Q: The target is arsenate reductase: MTVTIYHNPKCSTSRTTLQLIRDAGVEPRVVEYLKTPPSRAELAALAATRGLSVRDLLRTKEPLAKEMALATAPDEAILDAIAAHPILLNRPIVTSGKGGRATRPPETVKDLL

The starting binder is an antibody Fv: VH: QVQLQESGPGLVKPSETLSLTCTVSGFSITDYNLHWVRQAPGKGLEWLGVIFTFLYALYNTPFTSRLTISVDTSKNQFSLKLSSVTAADTAVYYCARKKKGTYEHWGQGTLVTVSS VL: EIVLTQSPDFQSVTPKEKVTITCRASQSVDDDLHWYQQKPDQSPKLLIKHASTLQSGIPSRFSGSGSGTDFTLTINSLEAEDAATYYCQQSEAWPFTFGQGTKLEIK

Predicted starting complex, target first:
Amino acid sequence: MTVTIYHNPKCSTSRTTLQLIRDAGVEPRVVEYLKTPPSRAELAALAATRGLSVRDLLRTKEPLAKEMALATAPDEAILDAIAAHPILLNRPIVTSGKGGRATRPPETVKDLL
Amino acid sequence: QVQLQESGPGLVKPSETLSLTCTVSGFSITDYNLHWVRQAPGKGLEWLGVIFTFLYALYNTPFTSRLTISVDTSKNQFSLKLSSVTAADTAVYYCARKKKGTYEHWGQGTLVTVSS
Amino acid sequence: EIVLTQSPDFQSVTPKEKVTITCRASQSVDDDLHWYQQKPDQSPKLLIKHASTLQSGIPSRFSGSGSGTDFTLTINSLEAEDAATYYCQQSEAWPFTFGQGTKLEIK
């Protein structure tokens, strides 16, 4: 079972989630999505993962999301926007054989371990 | 230095397709969300749609079946096509650049009349 | 869709008077409400952004106030050149909408 975390090392929630995964004895696949952006196809697959939706992938607090009014946009527009502007991806996003979650708060990652 | 200018035929026959182009200068078309807004004679402003910097277009609900907004990045232009027009589509058509929620820059507008 | 309702639809005004125009949103738009002036045969011109911020180059006799659902555009000491139609516009939510307009004429 592979655990994947879409990680921003500058985000405390993301760092805490990664530590909780490792404290459980799991070494996850770490995707630093700002350096290695997920493809449109990967984002669509994330949104289709049990426990996740397109809306869960959107960082609504991001100024760019507000400028584009993305919170009220169709799902396809949200996915295209995140693919073009990775800063829009909500984080951390964690997936495993048990499904996926935006782990806010970090402790919710335990449901995927 | 920021300029937008609409161009296209001023007369379109009913049931045909209205086609307009907005040529921009002073900025790259890929850096801003670009909009079409129209105004029927003596009436208010009506938002038609937007094309986002990631080249995805959204249309106001009444136009979803008839409107296409597209971009030609090599020419720094974006376009409007409105199919199956009627007299109700007679209006001045504006292109506009949006930033931080506002339309600071508008084209001069072009009148399109739908008539036999 | 967020409906913006302006009042009045039309007003005939005397120069030097204070004029107020209101815009009411059908749901909160926070401060994402903007005002435009349109003179005959011209494109709209941004006056006030984000409820109360005066756009560069706009005379200080124009001001805006409000938040949430109720907004006001004020012209202190109307000038003849202010005869125009005024529109509010919200940028909070898709679809983006304009008010129906308020036409000001000089008596």
């Amino acid at each position: 079972m592979t655990v994947t975390i879409y990680h921003n090392p500058k985000c405390s929630t993301s760092r805490t989630t990664l530590q909780l995964i490792r404290d459980a004895g799991v070494e996850p696949r770490v995707v630093e999505y700002l350096k290695t952006p997920p493809s449109r196809a990967e984002l669509a697959a994330l949104a289709a993962t049990r426990g996740l939706s397109v809306r869960d992938l959107l960082r609504t607090k991001e100024p760019l999301a507000k400028e584009m009014a993305l919170a009220t946009a169709p799902d396809e527009a949200i996915l295209d926007a995140i693919a073009a502007h990775p800063i829009l991806l909500n984080r951390p996003i964690v997936t495993s054989g048990k499904g996926g979650r935006a782990t806010r708060p970090p402790e919710t990652v335990k449901d995927l371990l | 230095q920021v300029q937008l200018q609409e161009s296209g035929p001023g007369l379109v026959k009913p049931s045909e397709t209205l086609s307009l182009t907005c040529t921009v200068s002073g900025f790259s078309i890929t850096d801003y969300n670009l909009h079409w807004v129209r105004q029927a004679p003596g009436k208010g402003l009506e938002w038609l749609g937007v094309i986002f910097t990631f080249l995805y277009a959204l249309y106001n609900t009444p136009f979803t079946s008839r409107l296409t907004i597209s971009v030609d990045t090599s020419k720094n232009q974006f376009s409007l096509k409105l199919s199956s027009v009627t007299a109700a589509d007679t209006a001045v058509y504006y292109c506009a650049r949006k930033k931080k929620g506002t339309y600071e820059h508008w084209g001069q507008g072009t009148l399109v009349t739908v008539s036999s | 869709e967020i409906v913006l309702t302006q009042s009045p639809d039309f007003q005939s005004v005397t120069p030097k008077e204070k004029v107020t125009i209101t815009c009411r949103a059908s749901q909160s738009v926070d401060d994402d409400l903007h005002w435009y002036q349109q003179k005959p045969d011209q494109s709209p011109k941004l006056l006030i952004k984000h409820a109360s911020t005066l756009q560069s180059g706009i005379p200080s006799r124009f001001s805006g106030s409000g938040s949430g659902t109720d907004f006001t555009l004020t012209i202190n000491s109307l000038e003849a050149e202010d005869a125009a139609t005024y529109y509010c516009q919200q940028s909070e939510a898709w679809p983006f909408t304009f008010g129906q307009g308020t036409k000001l004429e000089i008596k």

How does it sit on the target?

A: Every structure and outcome here comes from prediction, not measurement. Numbering runs sequentially along each chain. In CDR-H2, heavy-chain Phe52, Phe54 and Tyr56 rest on the target's helical residues Met68, Ala84 and Asp80, respectively. In CDR-H3, the backbones of heavy-chain Lys100 and Gly101 hydrogen-bond to target Glu67. Light-chain Asp32 forms a salt bridge with target Lys66, while light-chain Ala93, Trp94 and Phe96 meet the target loop carrying Ala69 and Thr72.

Q: Is the light-chain p.Asp32Pro variant worse at binding than this baseline?

A: Yes, it is predicted to be worse, so the baseline stays. The aspartate pairs with target Lys66, whereas the variant has no reliable pose. Proline removes the charge and constrains the CDR-L1 backbone, and either could contribute.

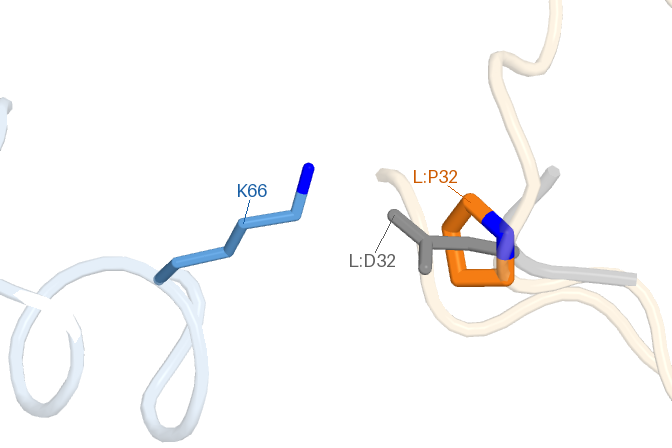
Light-chain p.Asp32Pro is overlaid on the earlier pose near target Lys66, with the old side chain gray, the new one orange and the target residue blue. Here and below, any dashes link polar atoms that lie close in one sampled model; the text counts only contacts that most of the models share.

Q: Tell me what heavy-chain p.Lys100Asp/p.Gly101Arg does to affinity.

A: It raises predicted affinity and becomes the baseline. Both positions keep their backbone hydrogen bonds to target Glu67, and the arginine now lies against target Lys66. The gain comes despite like charges meeting, aspartate near that glutamate and arginine near that lysine. This step cannot apportion credit between the mutations.

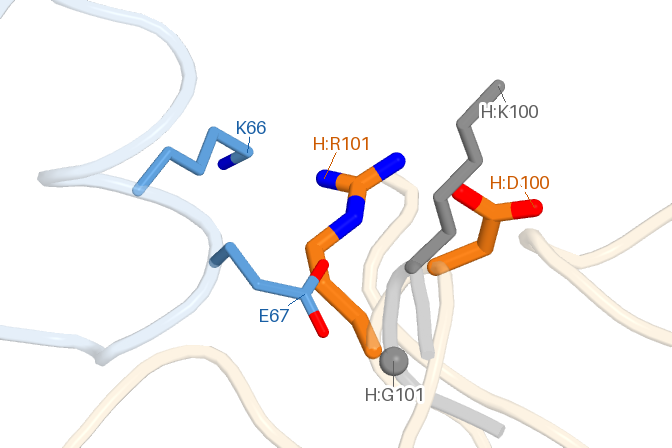
Heavy-chain p.Lys100Asp/p.Gly101Arg is shown with target Lys66 and Glu67.

Q: Does heavy-chain p.Thr53Asp improve binding, or is it a liability?

A: It improves modelled binding and is kept. The threonine in CDR-H2 only grazes target Met68 and His85, while aspartate settles against the histidine, a plausible polar partner. The pose also shifts: heavy-chain His35 and Val50 take over target Met68, heavy-chain Phe52 moves to target Leu64, and heavy-chain Phe54 leaves target Met68 and Asp80. The benefit may therefore extend beyond the new contact.

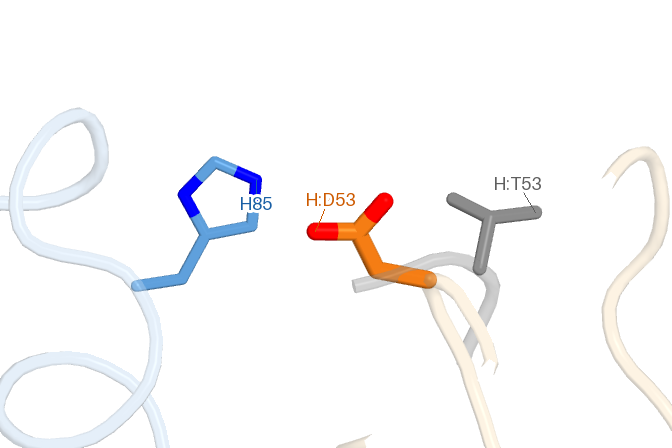
Heavy-chain p.Thr53Asp is shown by target His85, with the old binder overlaid on the new pose.

Q: Is heavy-chain p.Lys98Gln worse at binding than the baseline?

A: No, it is predicted to be far better, and it is carried forward. Lysine hardly reaches target Glu67, but glutamine hydrogen-bonds to both its backbone and its side chain. An amide can donate and accept hydrogen bonds, and apparently fits here better than a poorly placed positive charge. The pose shifts again, returning heavy-chain Phe52 and Phe54 to target Met68 in place of heavy-chain His35 and Val50, and heavy-chain Asp53 gains a hydrogen bond to target His85.

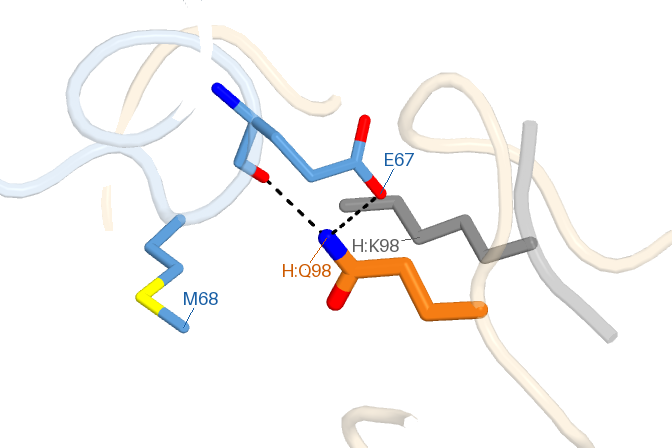
Heavy-chain p.Lys98Gln appears with target Glu67 and Met68.

Q: What does heavy-chain p.Asn33Val/light-chain p.Trp94Ser do to affinity?

A: It lowers predicted affinity sharply and is dropped. In the baseline, the asparagine touches target Met68. The tryptophan covers target Met68, Ala69 and Ala73, hydrogen-bonds to the backbones of the first two, and bonds through its own backbone to target Thr72. The variant has no dependable pose. Serine probably cannot replace that broad ring, but either mutation could be responsible.

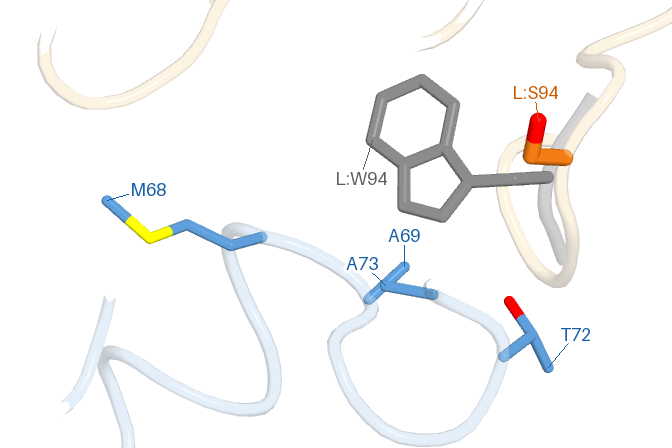
Light-chain p.Trp94Ser is overlaid on the earlier pose beside target Met68, Ala69, Thr72 and Ala73.

Q: Does heavy-chain p.Asn33Ala alone help binding, or hurt it?

A: It is a major predicted liability, so asparagine stays. Alanine loses the contact with target Met68, suggesting that a methyl group is too short to fill this CDR-H1 position.

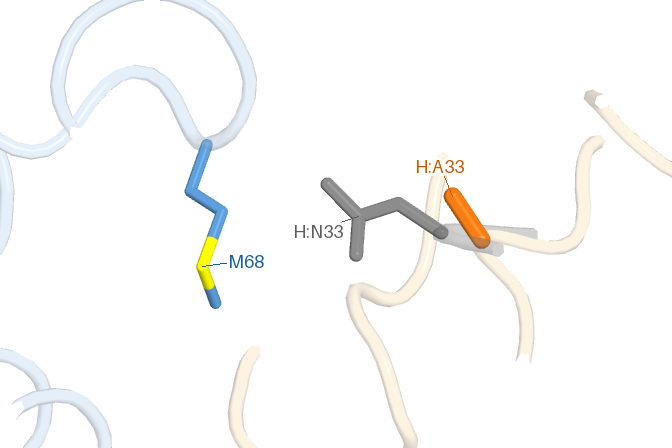
Heavy-chain p.Asn33Ala is shown with target Met68.

Q: Is heavy-chain p.Ile29Val a weaker binder than the baseline?

A: No, they are computed to be comparable, and the baseline stands. Neither side chain makes lasting contact with the target, so trimming a carbon here seems to matter little.

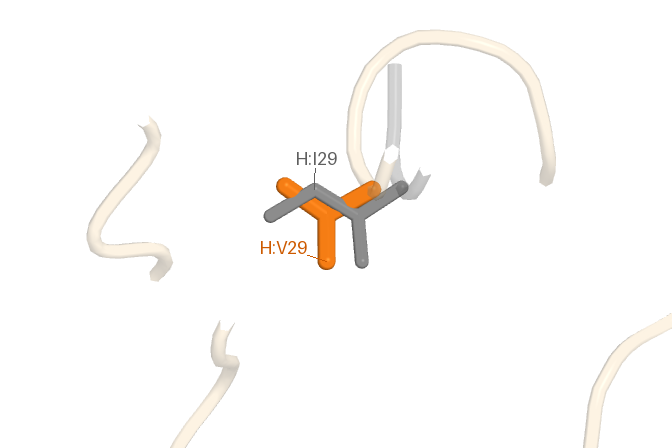
Heavy-chain p.Ile29Val is shown with no target residue close enough to draw.

Q: Tell me how heavy-chain p.Arg101Trp affects affinity.

A: Expected affinity falls steeply, and arginine stays. It lies along target Lys66, Glu67 and Ala69, hydrogen-bonding to the lysine's backbone and, through its own backbone, to the glutamate. With tryptophan, no trustworthy pose emerges. The rigid, bulky ring may not fit where CDR-H3 meets the helix.

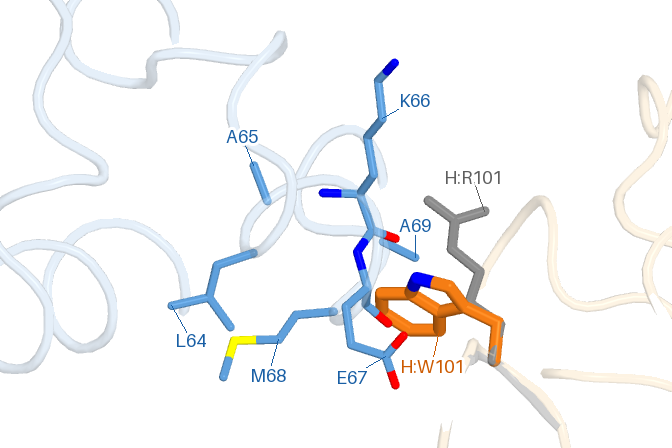
Heavy-chain p.Arg101Trp is overlaid on the earlier pose beside target Leu64 through Ala69.

Q: Is light-chain p.Glu92Lys an improvement or a liability?

A: It is a severe liability for predicted binding and is discarded. Both residues merely brush target Ala69 and Thr72, and light-chain Phe96 even gains contact with that alanine. The mutation reverses a charge in CDR-L3, but the contacts do not explain the loss.

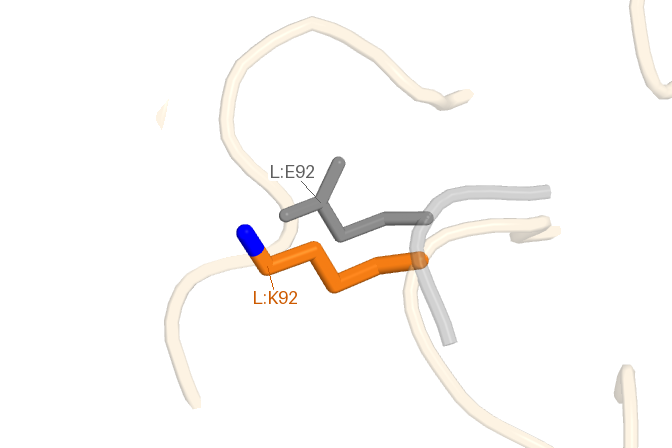
Light-chain p.Glu92Lys appears with no target residue within drawing range.

Q: Does heavy-chain p.Leu55Gly bind worse than the baseline?

A: No, it is predicted to bind better and becomes the baseline. Neither residue has a stable target contact, and heavy-chain Phe54 loses its contact with target Ala77. Glycine might let CDR-H2 turn more comfortably, though the contacts offer no explanation.

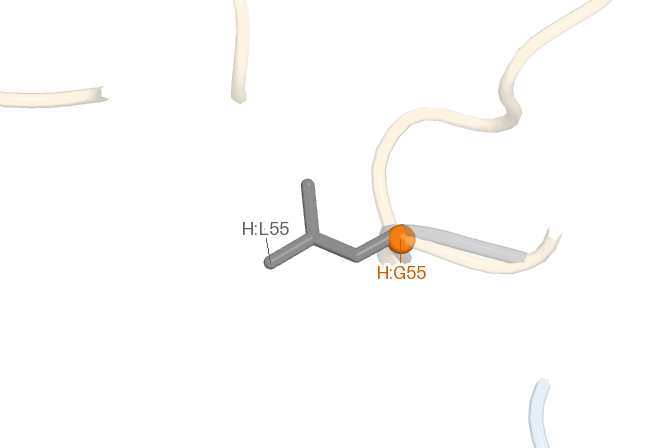
Heavy-chain p.Leu55Gly is shown with no target residue near enough to include.

Q: What happens to affinity with heavy-chain p.Phe52Leu/light-chain p.Asp32Trp?

A: Modelled affinity drops, so neither is kept. Leucine loses the phenylalanine's contact with target Met68, although heavy-chain Asp53 picks up that methionine and heavy-chain Arg101 reaches target Ala69. Light-chain position 32 now has no consistent target contact, as either aspartate or tryptophan. Lost aromatic packing is a plausible cause, but this step does not isolate it.

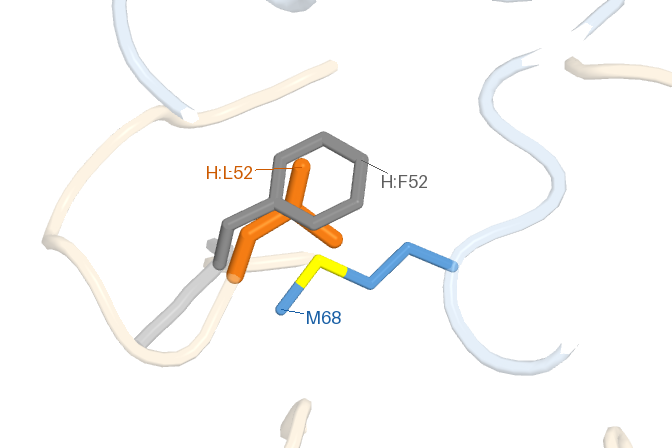
Heavy-chain p.Phe52Leu appears with target Met68.

Q: Does heavy-chain p.Asp100Glu improve binding, or set it back?

A: Neither; it is predicted to be neutral, and aspartate stays. The backbone hydrogen bond to target Glu67 persists, while the close approach of negative charges disappears. That repulsion seems to cost little.

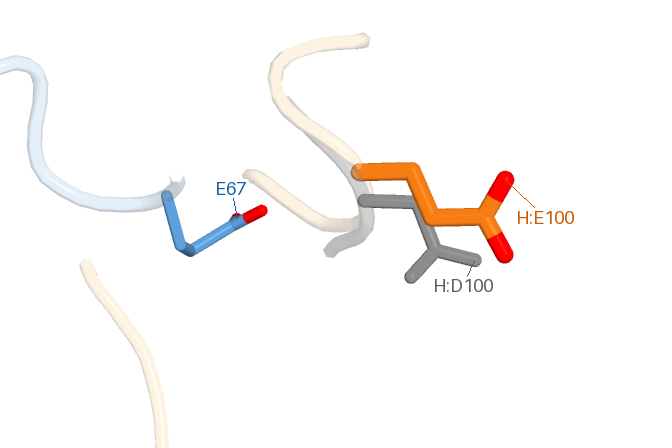
Heavy-chain p.Asp100Glu is shown with target Glu67.

Q: Is light-chain p.Asp32Gln worse at binding than the baseline?

A: No, predicted binding is similar, and the baseline holds. Neither residue engages the target steadily, though heavy-chain Phe54 gains target Ala77 and heavy-chain Arg101 gains target Ala69. The starting salt bridge is already absent, so the charge looks dispensable here. The earlier proline result may reflect backbone strain or the different starting pose.

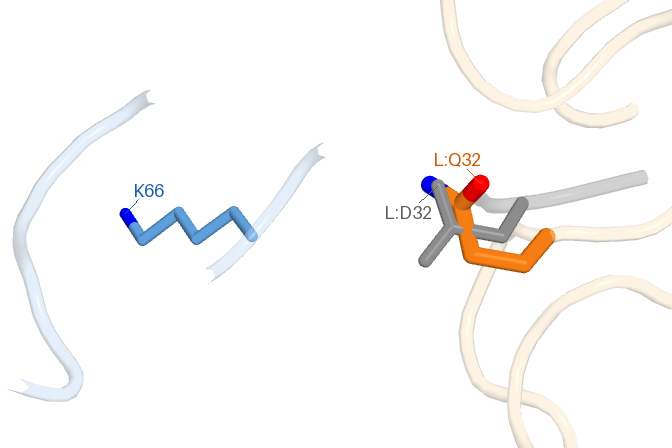
Light-chain p.Asp32Gln appears with target Lys66.

Q: Tell me what heavy-chain p.Lys99Gly does to affinity.

A: It leaves computed affinity about the same and is not adopted. Both residues only skim target Glu67, while heavy-chain Asn33 regains contact with target Met68. The lysine side chain appears to contribute little.

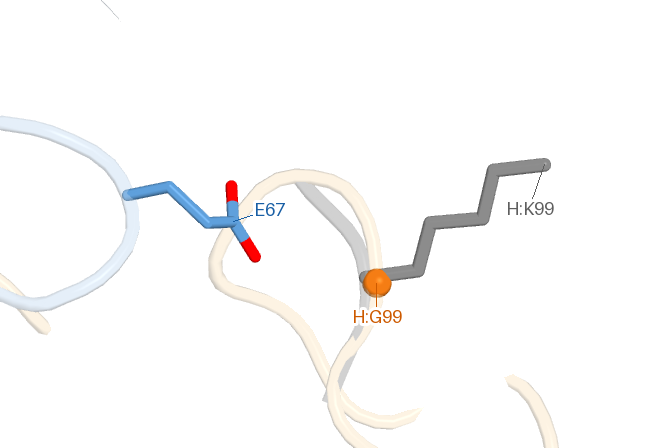
Heavy-chain p.Lys99Gly is shown with target Glu67.

Q: Does heavy-chain p.Arg101Gly improve binding, or is it a liability?

A: Neither, by prediction, so the baseline keeps arginine. Glycine gives up packing against target Lys66 and Glu67 but retains the backbone hydrogen bond to the glutamate, against which heavy-chain Gln98 now also rests. This hints that heavy-chain Asp100 drives the earlier paired gain, although the surrounding design has since changed.

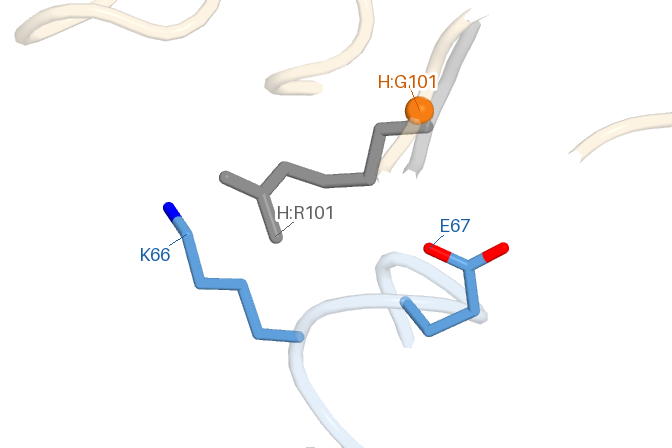
Heavy-chain p.Arg101Gly appears with target Lys66 and Glu67.

Q: Is heavy-chain p.Leu58Ile a poorer binder than the baseline?

A: No, they are modelled as comparable, and leucine stays. Both sit against target Pro74, which seems to accept either hydrophobic shape.

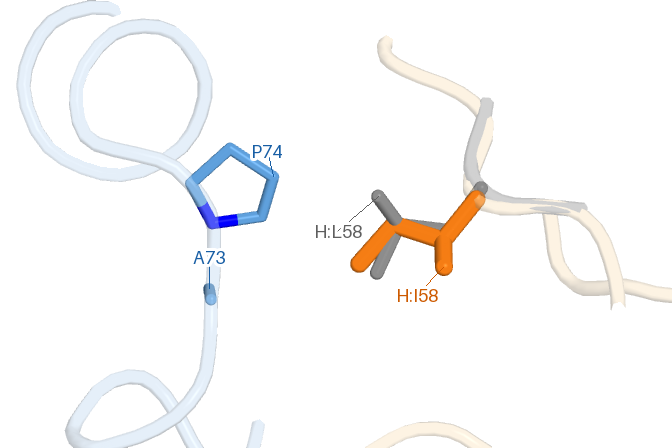
Heavy-chain p.Leu58Ile is shown with target Ala73 and Pro74.

Q: What does heavy-chain p.Arg101Lys do to affinity?

A: Predicted affinity is essentially unchanged, and the baseline stays. Lysine preserves the packing against target Lys66 and Glu67 and the backbone bond to the latter. It adds a hydrogen bond to the backbone of target Lys66, and heavy-chain Asn33 touches target Met68, without evident benefit. One long, flexible side chain seems to substitute for another.

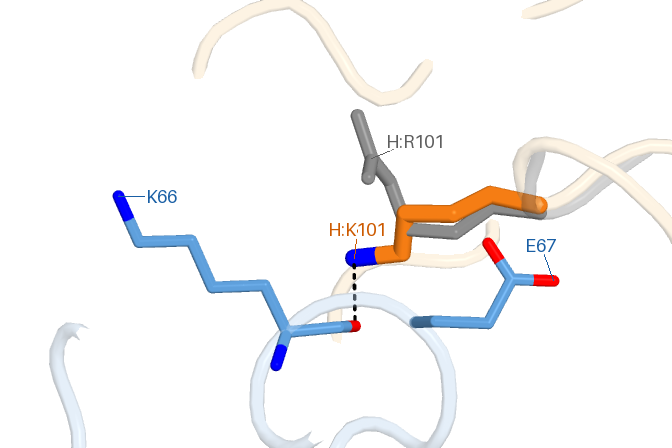
Heavy-chain p.Arg101Lys appears with target Lys66 and Glu67.

Q: Which design comes out best overall?

A: The one carrying heavy-chain p.Thr53Asp/p.Leu55Gly/p.Lys98Gln/p.Lys100Asp/p.Gly101Arg, with the light chain unchanged. It is predicted to bind far better than the start, with a confidently modelled interface.

Its sequence is: VH: QVQLQESGPGLVKPSETLSLTCTVSGFSITDYNLHWVRQAPGKGLEWLGVIFDFGYALYNTPFTSRLTISVDTSKNQFSLKLSSVTAADTAVYYCARQKDRTYEHWGQGTLVTVSS VL: EIVLTQSPDFQSVTPKEKVTITCRASQSVDDDLHWYQQKPDQSPKLLIKHASTLQSGIPSRFSGSGSGTDFTLTINSLEAEDAATYYCQQSEAWPFTFGQGTKLEIK

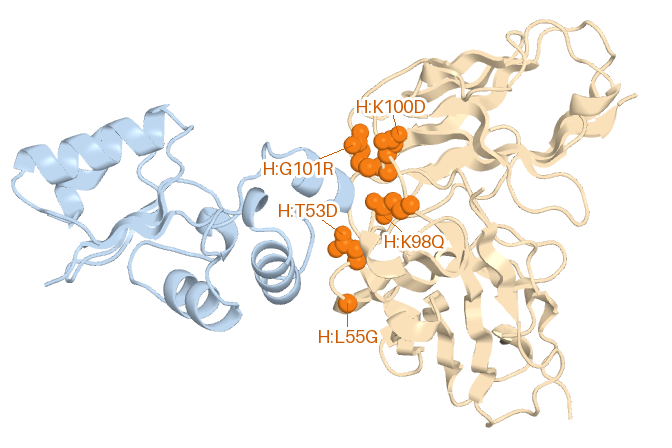
The whole final complex shows the target in pale blue and the binder in pale orange, with side chains that differ from the start as orange spheres.

Q: What does this target want from a binder?

A: The predictions favor hydrogen bonds around target Glu67 and aromatic cover over target Met68. Glutamine at heavy-chain 98 serves the glutamate, together with the backbones of heavy-chain 100, where either acidic residue works, and 101, where arginine, lysine and glycine are comparable. Heavy-chain Phe52 and Phe54 and light-chain Trp94 surround the methionine. That tryptophan and light-chain Ala93 also hold the loop around target Thr72.

Along CDR-H2, the predictions favor aspartate at heavy-chain 53 facing target His85, glycine at 55, and leucine or isoleucine at 58 against target Pro74. Heavy-chain Phe54 also covers target Asp80, Ala81 and Ala84, while heavy-chain Tyr56 lies on target Glu76 and Ala77.

They disfavor alanine at heavy-chain 33, tryptophan at heavy-chain 101, proline at light-chain 32 and lysine at light-chain 92. Replacing the rings of heavy-chain Phe52 or light-chain Trp94 also looks risky, though that evidence comes only from paired mutations.